# Designing a minibinder for an Alteromonas HPr domain-containing protein

A phenylalanine projects from a helix of the target, an HPr domain-containing protein from Alteromonas. Methionines, a leucine and a tyrosine extend the nonpolar surface around it, and several arginines give the site a positive charge.

Target sequence: MIEYCKMPALLIEPLRRNILAKTPRIHMRNAYQLQYIAKSANLNLSLKNTRTERNANLTDVFELMLLGVRPNDMLELKVHIDDGQEHSKPVDDVIADVEQVLMTP

Starting minibinder, 91 residues: MSEKEIEKIVKLYRESEDFSYEKFKERVGGFDKEELIEELGKYLLNHSKKYPHLFSESELEKAYKKAQEGDEMYLEVLIILVDDIIELERQ

Modelled complex:
């Protein structure tokens, strides 16, 4: 029993960033931008709109549009990092790219 | 249904905080859900061809089929897609 409670190397929490949305909404154009960011970085990214309680994986453009984003909504970006996963881009740069899309009016 | 009526419906969505078909039905007036879905699909078919790099034909068809199956979230998707076209044409 005690040995099952000692699971090393699985203490992985997603990186989180709160983003104050300035975009009037998520539509097809900026949803594709978010999808491209996630796919080109090869990262597992998700957004939650704290007002609507909806979640979206950034690779699913319809889920992104369904977040119901309005100006000044607080969004939570999560970066899910798997052990041993190599990234094509620094995570902080990817977060900044996502912020730029969501904070552009 | 005219394209002007579709554009009015999309404007009502744009001004709402949350989508609910029951609230939307009260403001839209005169259309059942199946008629609205069909007319949104026609609008998309007629207007999306000008923007082939923005609108995937397979994704539009998926959204339309899901809405026809009664998924109200996909009705909302159709409205958002039409709104996007309306905004593109204003540029």
């Amino acid at each position: 029993m005690i040995e099952y409670c000692k699971m090393p190397a699985l203490l992985i929490e997603p990186l989180r960033r709160n983003i104050l949305a300035k975009t009037p909404r998520i539509h097809m154009r900026n949803a594709y931008q978010l999808q491209y960011i996630a796919k080109s970085a090869n990262l597992n990214l998700s957004l939650k709109n704290t007002r609507t309680e909806r979640n979206a994986n950034l690779t699913d453009v319809f889920e992104l549009m369904l977040l119901g984003v309005r100006p000044n909504d607080m969004l939570e970006l999560k970066v899910h990092i798997d052990d041993g996963q190599e990234h094509s881009k620094p995570v902080d740069d990817v977060i900044a790219d996502v912020e730029q899309v969501l904070m552009t009016p | 249904m005219s394209e002007k009526e579709i554009e009015k419906i999309v404007k009502l969505y744009r001004e709402s905080e949350d989508f609910s078909y029951e609230k939307f039905k009260e403001r839209v007036g005169g259309f059942d859900k199946e008629e609205l879905i069909e007319e949104l699909g026609k609008y998309l078919l007629n207007h999306s061809k000008k923007y082939p790099h923005l609108f995937s034909e397979s994704e539009l068809e998926k959204a339309y089929k899901k809405a026809q199956e009664g998924d109200e979230m996909y009705l909302e998707v159709l409205i958002i897609l039409v709104d996007d076209i309306i905004e593109l044409e204003r540029q």

All structures and all effects of mutation described here are computed predictions, not measurements.

In the starting model, the binder's fifth helix lays Val77, Ile80 and Leu81 across the patch formed by target Met28, Phe62, Met65 and Leu66, while its acidic residues pair with target arginines. Each trial mutates the best design so far, called the parent.

1. The predicted binding call for arginine in place of Glu76, together with alanine in place of Leu81, is a large loss. In the parent, Glu76 forms a salt bridge with target Arg54 and rests against target Leu66, while Leu81 covers target Met28 and Met65. The variant cannot be placed reliably on the target. Charge repulsion and lost nonpolar bulk are both plausible causes, but the trial does not separate them.

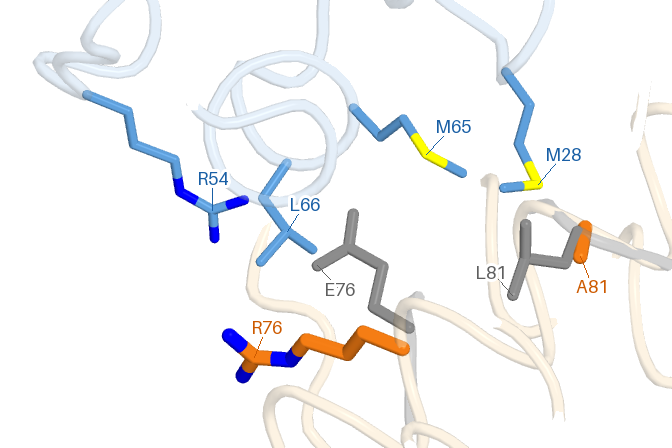
Arginine at binder position 76 and alanine at 81, near target Met28, Arg54, Met65 and Leu66, with old side chains gray, new ones orange and target residues blue. Each close-up shows one of several predicted models, with close polar atoms joined by dashes; some don't hold up in repeat predictions, and the text doesn't count them.

2. Carrying aspartate in place of Glu59, the binder is essentially unchanged in predicted binding. The shorter acid still hydrogen-bonds to target Tyr32 and lies against target Phe62, which may explain the tolerance. A backbone hydrogen bond between binder Glu17 and target Arg51 disappears at no evident cost. The parent is kept.

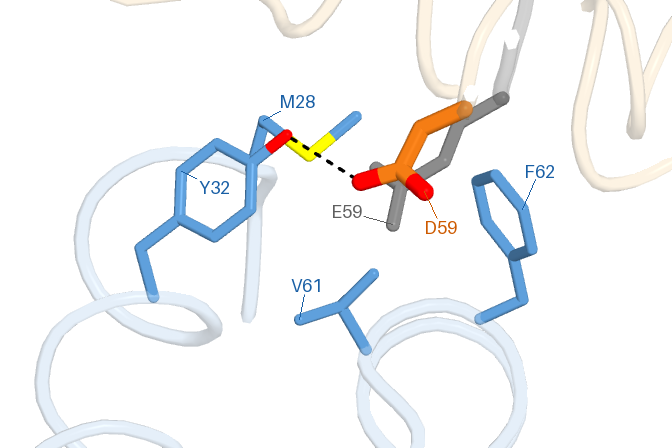
Aspartate in place of binder Glu59, with target Met28, Tyr32, Val61 and Phe62.

3. With valine in place of Ile80, predicted binding comes out much stronger than for the parent. Isoleucine contacts target Met65, whereas valine, although one carbon smaller, reaches both Met65 and Leu66. Target Arg25 also gains a salt bridge with binder Asp84 and a contact with binder Glu87. The smaller side chain probably lets the helix settle more snugly. This variant becomes the parent.

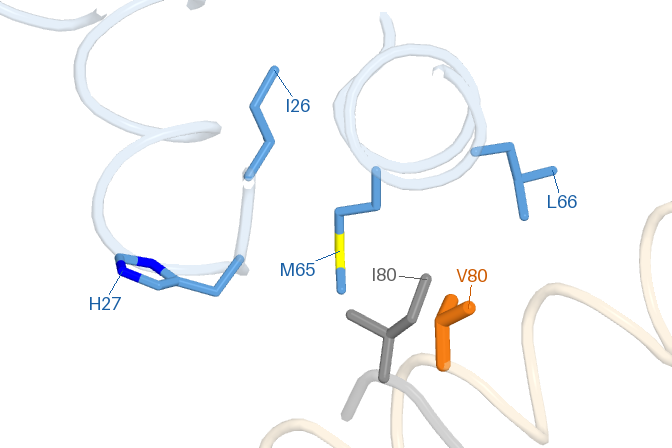
Valine in place of binder Ile80, with target Ile26, His27, Met65 and Leu66.

4. Due to leucine in place of Ser56 and glutamine in place of Leu88, the modelled interaction is severely undermined. Binder Leu56 and Leu60 make new contacts with target Tyr32 and Met28, respectively. However, Gln88 gives up the leucine's contact with target Arg29, and binder Leu54 loses a backbone hydrogen bond to target Tyr32. The added packing apparently fails to repay these losses, and either mutation could be responsible.

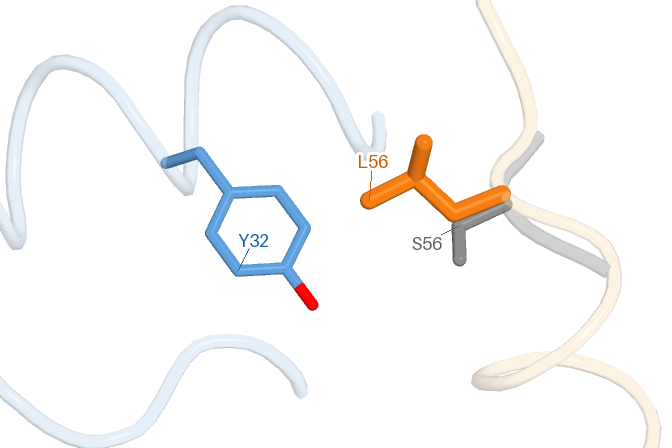
Leucine in place of binder Ser56, beside target Tyr32, with the parent superimposed on the new pose.

5. As a result of lysine in place of Phe19, much predicted affinity is lost. The phenylalanine only grazes target Arg54 and the lysine only grazes target Arg70, so direct contacts explain little. Farther away, binder Leu54 leaves target Arg29, and binder Asp84 loses its salt bridge to target Arg25. The ring may support the binder's own structure, and a positive charge may be unwelcome near the target's arginines.

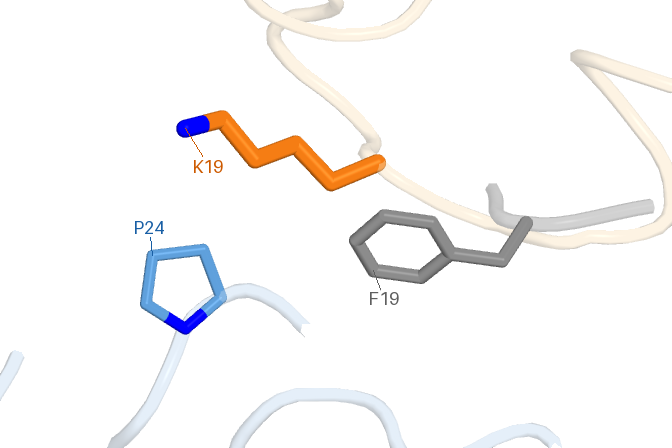
Lysine in place of binder Phe19, with target Pro24 and the parent superimposed on the new pose.

6. The computed binding call for phenylalanine in place of Met73 and methionine in place of Asp84 is a loss. Phe73 keeps the contact with target Leu66 and adds target Phe62 and Glu63. Met84 lies against target His27, Met28 and Met65, but lacks the aspartate's salt bridges to target Arg25 and Arg29 and its hydrogen bond to the Met28 backbone. Those polar interactions may be worth more than the extra nonpolar contact, although neither mutation is tested alone.

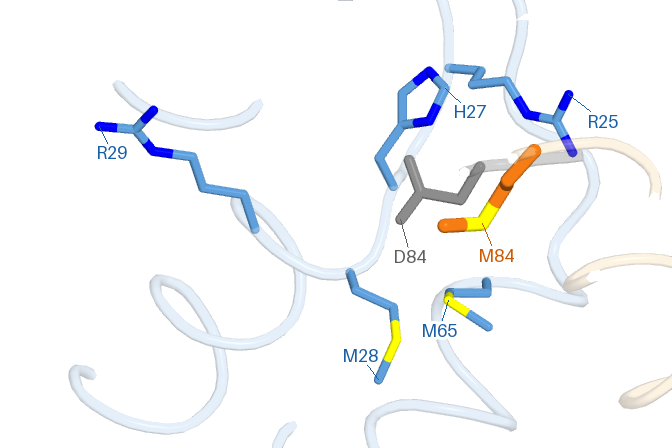
Methionine in place of binder Asp84, with target Arg25, His27, Met28, Arg29 and Met65.

7. Carrying aspartate in place of Glu17 and asparagine in place of Glu59, the binder is improved in predicted binding. In the parent, these glutamates merely brush target Arg70 and Phe62, respectively. Now Asp17 forms a salt bridge with Arg70, and Asn59 sits against the Phe62 ring. The shorter acid may position its charge better, and a neutral amide should be easier than a carboxylate to bury beside an aromatic group. The gain belongs to the pair, and both mutations join Val80 in the new parent.

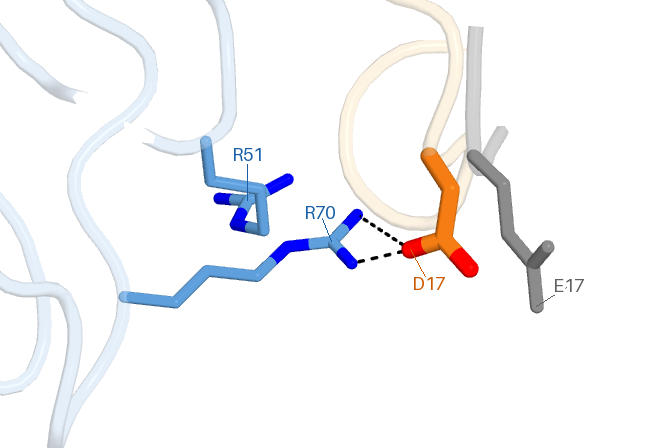
Aspartate in place of binder Glu17, with target Arg51 and Arg70.

8. With methionine in place of Leu81 and aspartate in place of Glu89, predicted binding comes out much weaker than for the parent. Leu81 spans target Met28, Phe62 and Met65, but the methionine misses Met65. Binder Val80 also loses target Leu66, and the salt bridge from binder Asp84 to target Arg25 breaks. Neither acid at position 89 contacts the target steadily, so suspicion falls on position 81.

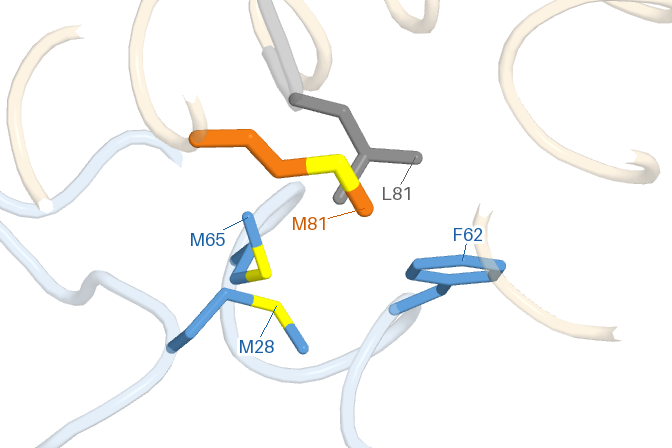
Methionine in place of binder Leu81, with target Met28, Phe62 and Met65.

9. Due to methionine in place of Leu81 alone, the predicted interaction is severely undermined. Position 81 again loses target Met65, while binder Val80 parts from target Leu66 and binder Asp84 loses its bridge to target Arg25. This mutation is therefore sufficient for a large loss without the change at 89. Both side chains are hydrophobic and similar in size, which suggests that leucine's branched shape is what suits this patch.

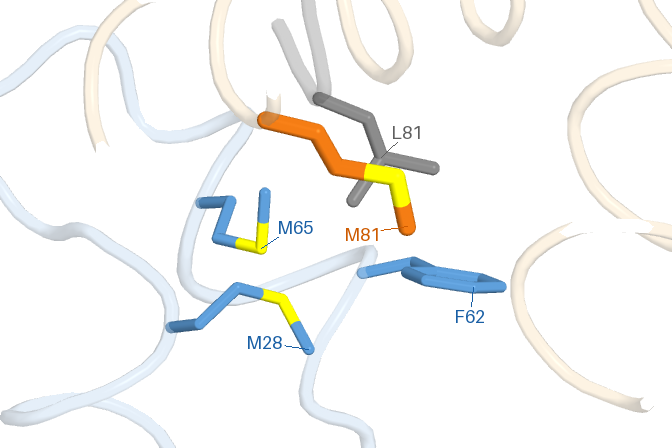
The single mutation of binder Leu81 to methionine, with target Met28, Phe62 and Met65.

10. As a result of tyrosine in place of Leu54 and methionine in place of Leu81, computed affinity falls sharply. In the parent, Leu54 nestles among target Met28, Arg29 and Tyr32 and makes a backbone hydrogen bond to Tyr32. The tyrosine retains only the Arg29 contact, and Met81 again misses target Met65. Because Met81 is so costly by itself, this trial says little about the tyrosine's effect.

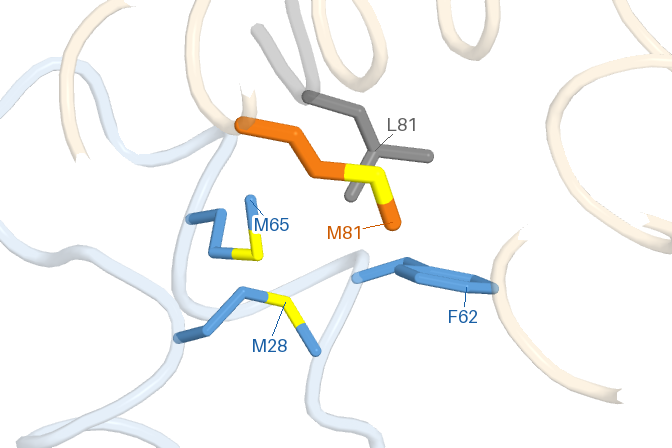
Methionine in place of binder Leu81 in the double mutant, with target Met28, Phe62 and Met65.

11. The predicted binding call for arginine in place of Met73 and serine in place of Asp84 is a large loss. Arg73 scarcely reaches target Leu66, against which the methionine rests. Ser84 preserves the hydrogen bond to the backbone of target Met28, but gives up the salt bridge to target Arg25 and the packing against target His27 and Met28. Both mutations make the binder more positive opposite an arginine-rich site, so both may contribute.

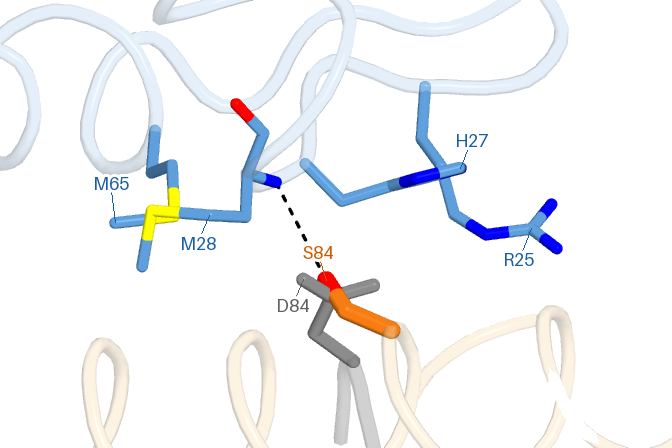
Serine in place of binder Asp84, with target Arg25, His27, Met28 and Met65.

12. Carrying isoleucine in place of Ser16 and tyrosine in place of Leu54, the binder is greatly impaired in predicted binding. Position 16 keeps its backbone hydrogen bond to target Arg70 despite the new side chain. Tyr54 again holds only target Arg29, abandoning Met28 and Tyr32, and binder Val80 loses target Leu66. The contacts point toward the tyrosine, although a cost from Ile16 cannot be excluded.

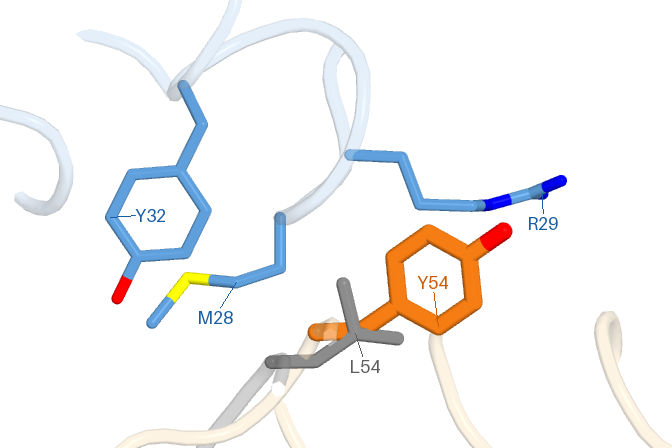
Tyrosine in place of binder Leu54, with target Met28, Arg29 and Tyr32.

13. With lysine in place of Leu81, modelled binding comes out far weaker than for the parent. No dependable arrangement of the complex emerges, so the lysine's contacts are unknown. In the leucine's location, its charge would lie among target Met28, Phe62 and Met65. The likely penalty is the removal of water from an ammonium group with no acid there to compensate.

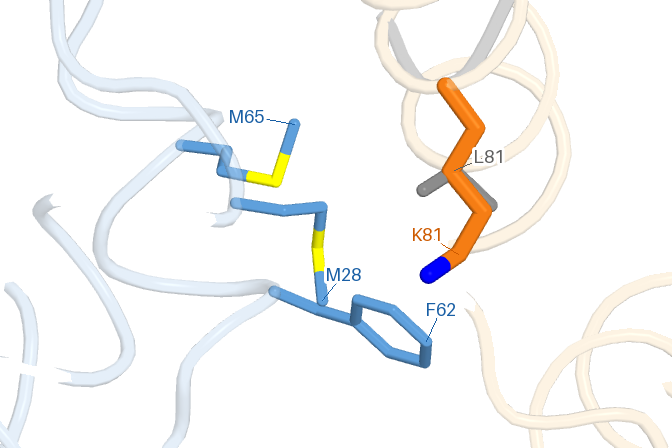
Lysine in place of binder Leu81, superimposed on the parent's pose, with target Met28, Phe62 and Met65.

14. Due to leucine in place of Val77 and methionine in place of Leu81, the predicted interaction is undermined. Leu77 keeps the valine's contacts with target Phe62 and Leu66 and adds target Met65, while Met81 retains only Phe62. The loss is milder than with Met81 alone, perhaps because the larger neighbor covers some of the vacated surface. Whether Leu77 would help beside Leu81 is untested.

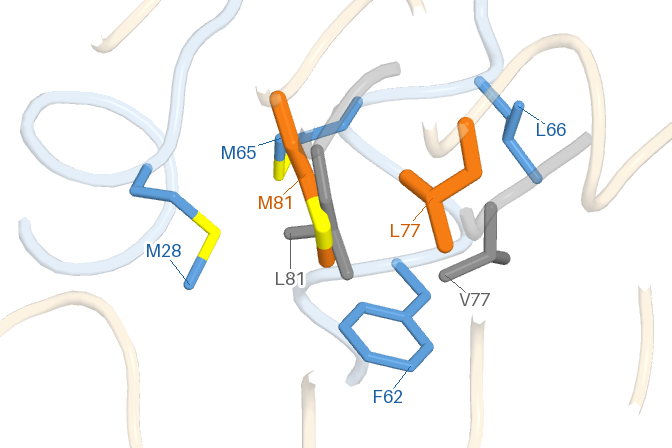
Leucine at binder position 77 and methionine at 81, with target Met28, Phe62, Met65 and Leu66.

15. As a result of tyrosine in place of Leu54 alone, much predicted affinity is lost. The tyrosine keeps target Arg29 but forfeits target Met28 and Tyr32, including the backbone hydrogen bond. Binder Val80 and Leu81 also lose target Leu66 and Phe62, respectively, and new salt bridges from binder Asp83 and Asp84 to target Arg25 and Arg29 do not rescue the design. The ring seems too bulky for the leucine's niche, which could also account for trial 12.

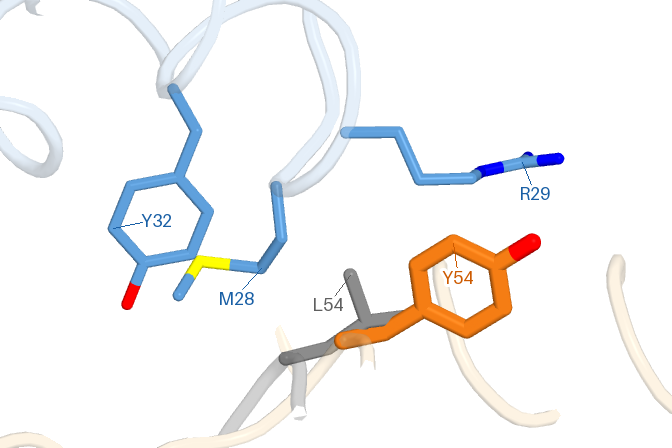
The single mutation of binder Leu54 to tyrosine, with target Met28, Arg29 and Tyr32.

16. The computed binding call for isoleucine in place of Ala63 is a large loss. Alanine hardly meets target Phe62, whereas isoleucine presses against it. However, the binder shifts on the target: its Arg14 and Asp17 lose their bonds to target Arg70, and its Leu54 leaves target Arg29. The added bulk appears to act as a wedge, gaining a local contact at the expense of distant ones.

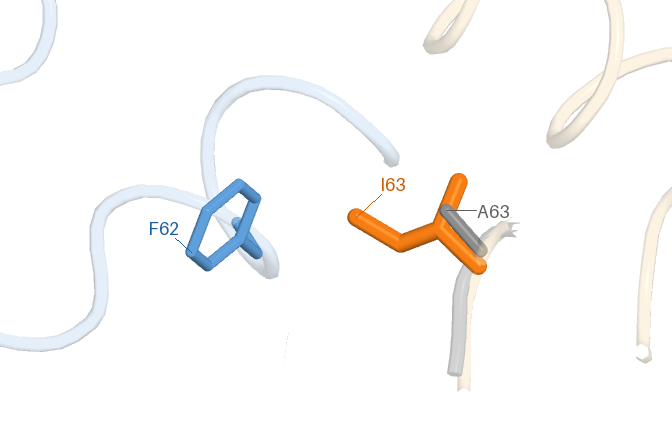
Isoleucine in place of binder Ala63, beside target Phe62, with the parent superimposed on the new pose.

The best design overall is the parent established in trial 7, which carries Asp17, Asn59 and Val80. Its interface is modelled with confidence, and its predicted binding is far stronger than that of the starting design.

Final sequence: MSEKEIEKIVKLYRESDDFSYEKFKERVGGFDKEELIEELGKYLLNHSKKYPHLFSESNLEKAYKKAQEGDEMYLEVLIVLVDDIIELERQ

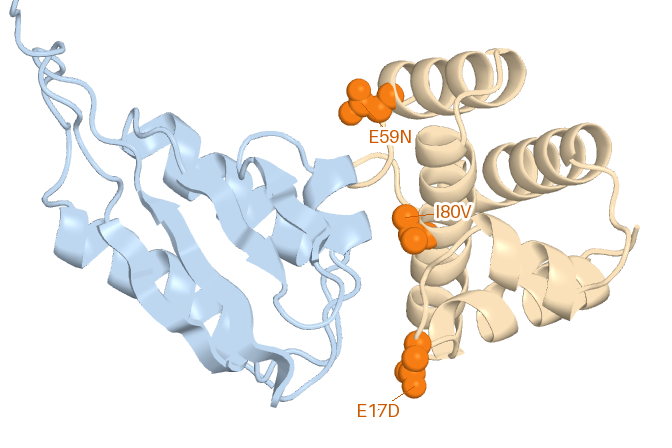
The whole final complex, with the target pale blue, the binder pale orange and the side chains that differ from the start as orange spheres.

Against this target, the predictions favor a closely fitted nonpolar center. Binder Val77, Val80 and Leu81 cover target Met28, Phe62, Met65 and Leu66, flanked by binder Met73 and Tyr74, while binder Leu54 fits against target Met28, Arg29 and Tyr32. Single mutations give the firmest guidance: valine over isoleucine at 80, leucine over methionine or lysine at 81, leucine over tyrosine at 54, alanine over isoleucine at 63, and phenylalanine over lysine at 19.

Around that center, the predictions favor acids facing the target's arginines, with binder Asp17, Glu76 and Asp84 paired with target Arg70, Arg54 and Arg25, and a neutral binder Asn59 beside target Phe62. These preferences are less certain because they come from combined mutations. The models disfavor added positive charge, removal of the paired acids, and extra bulk that gains a nearby contact while unsettling the rest of the interface.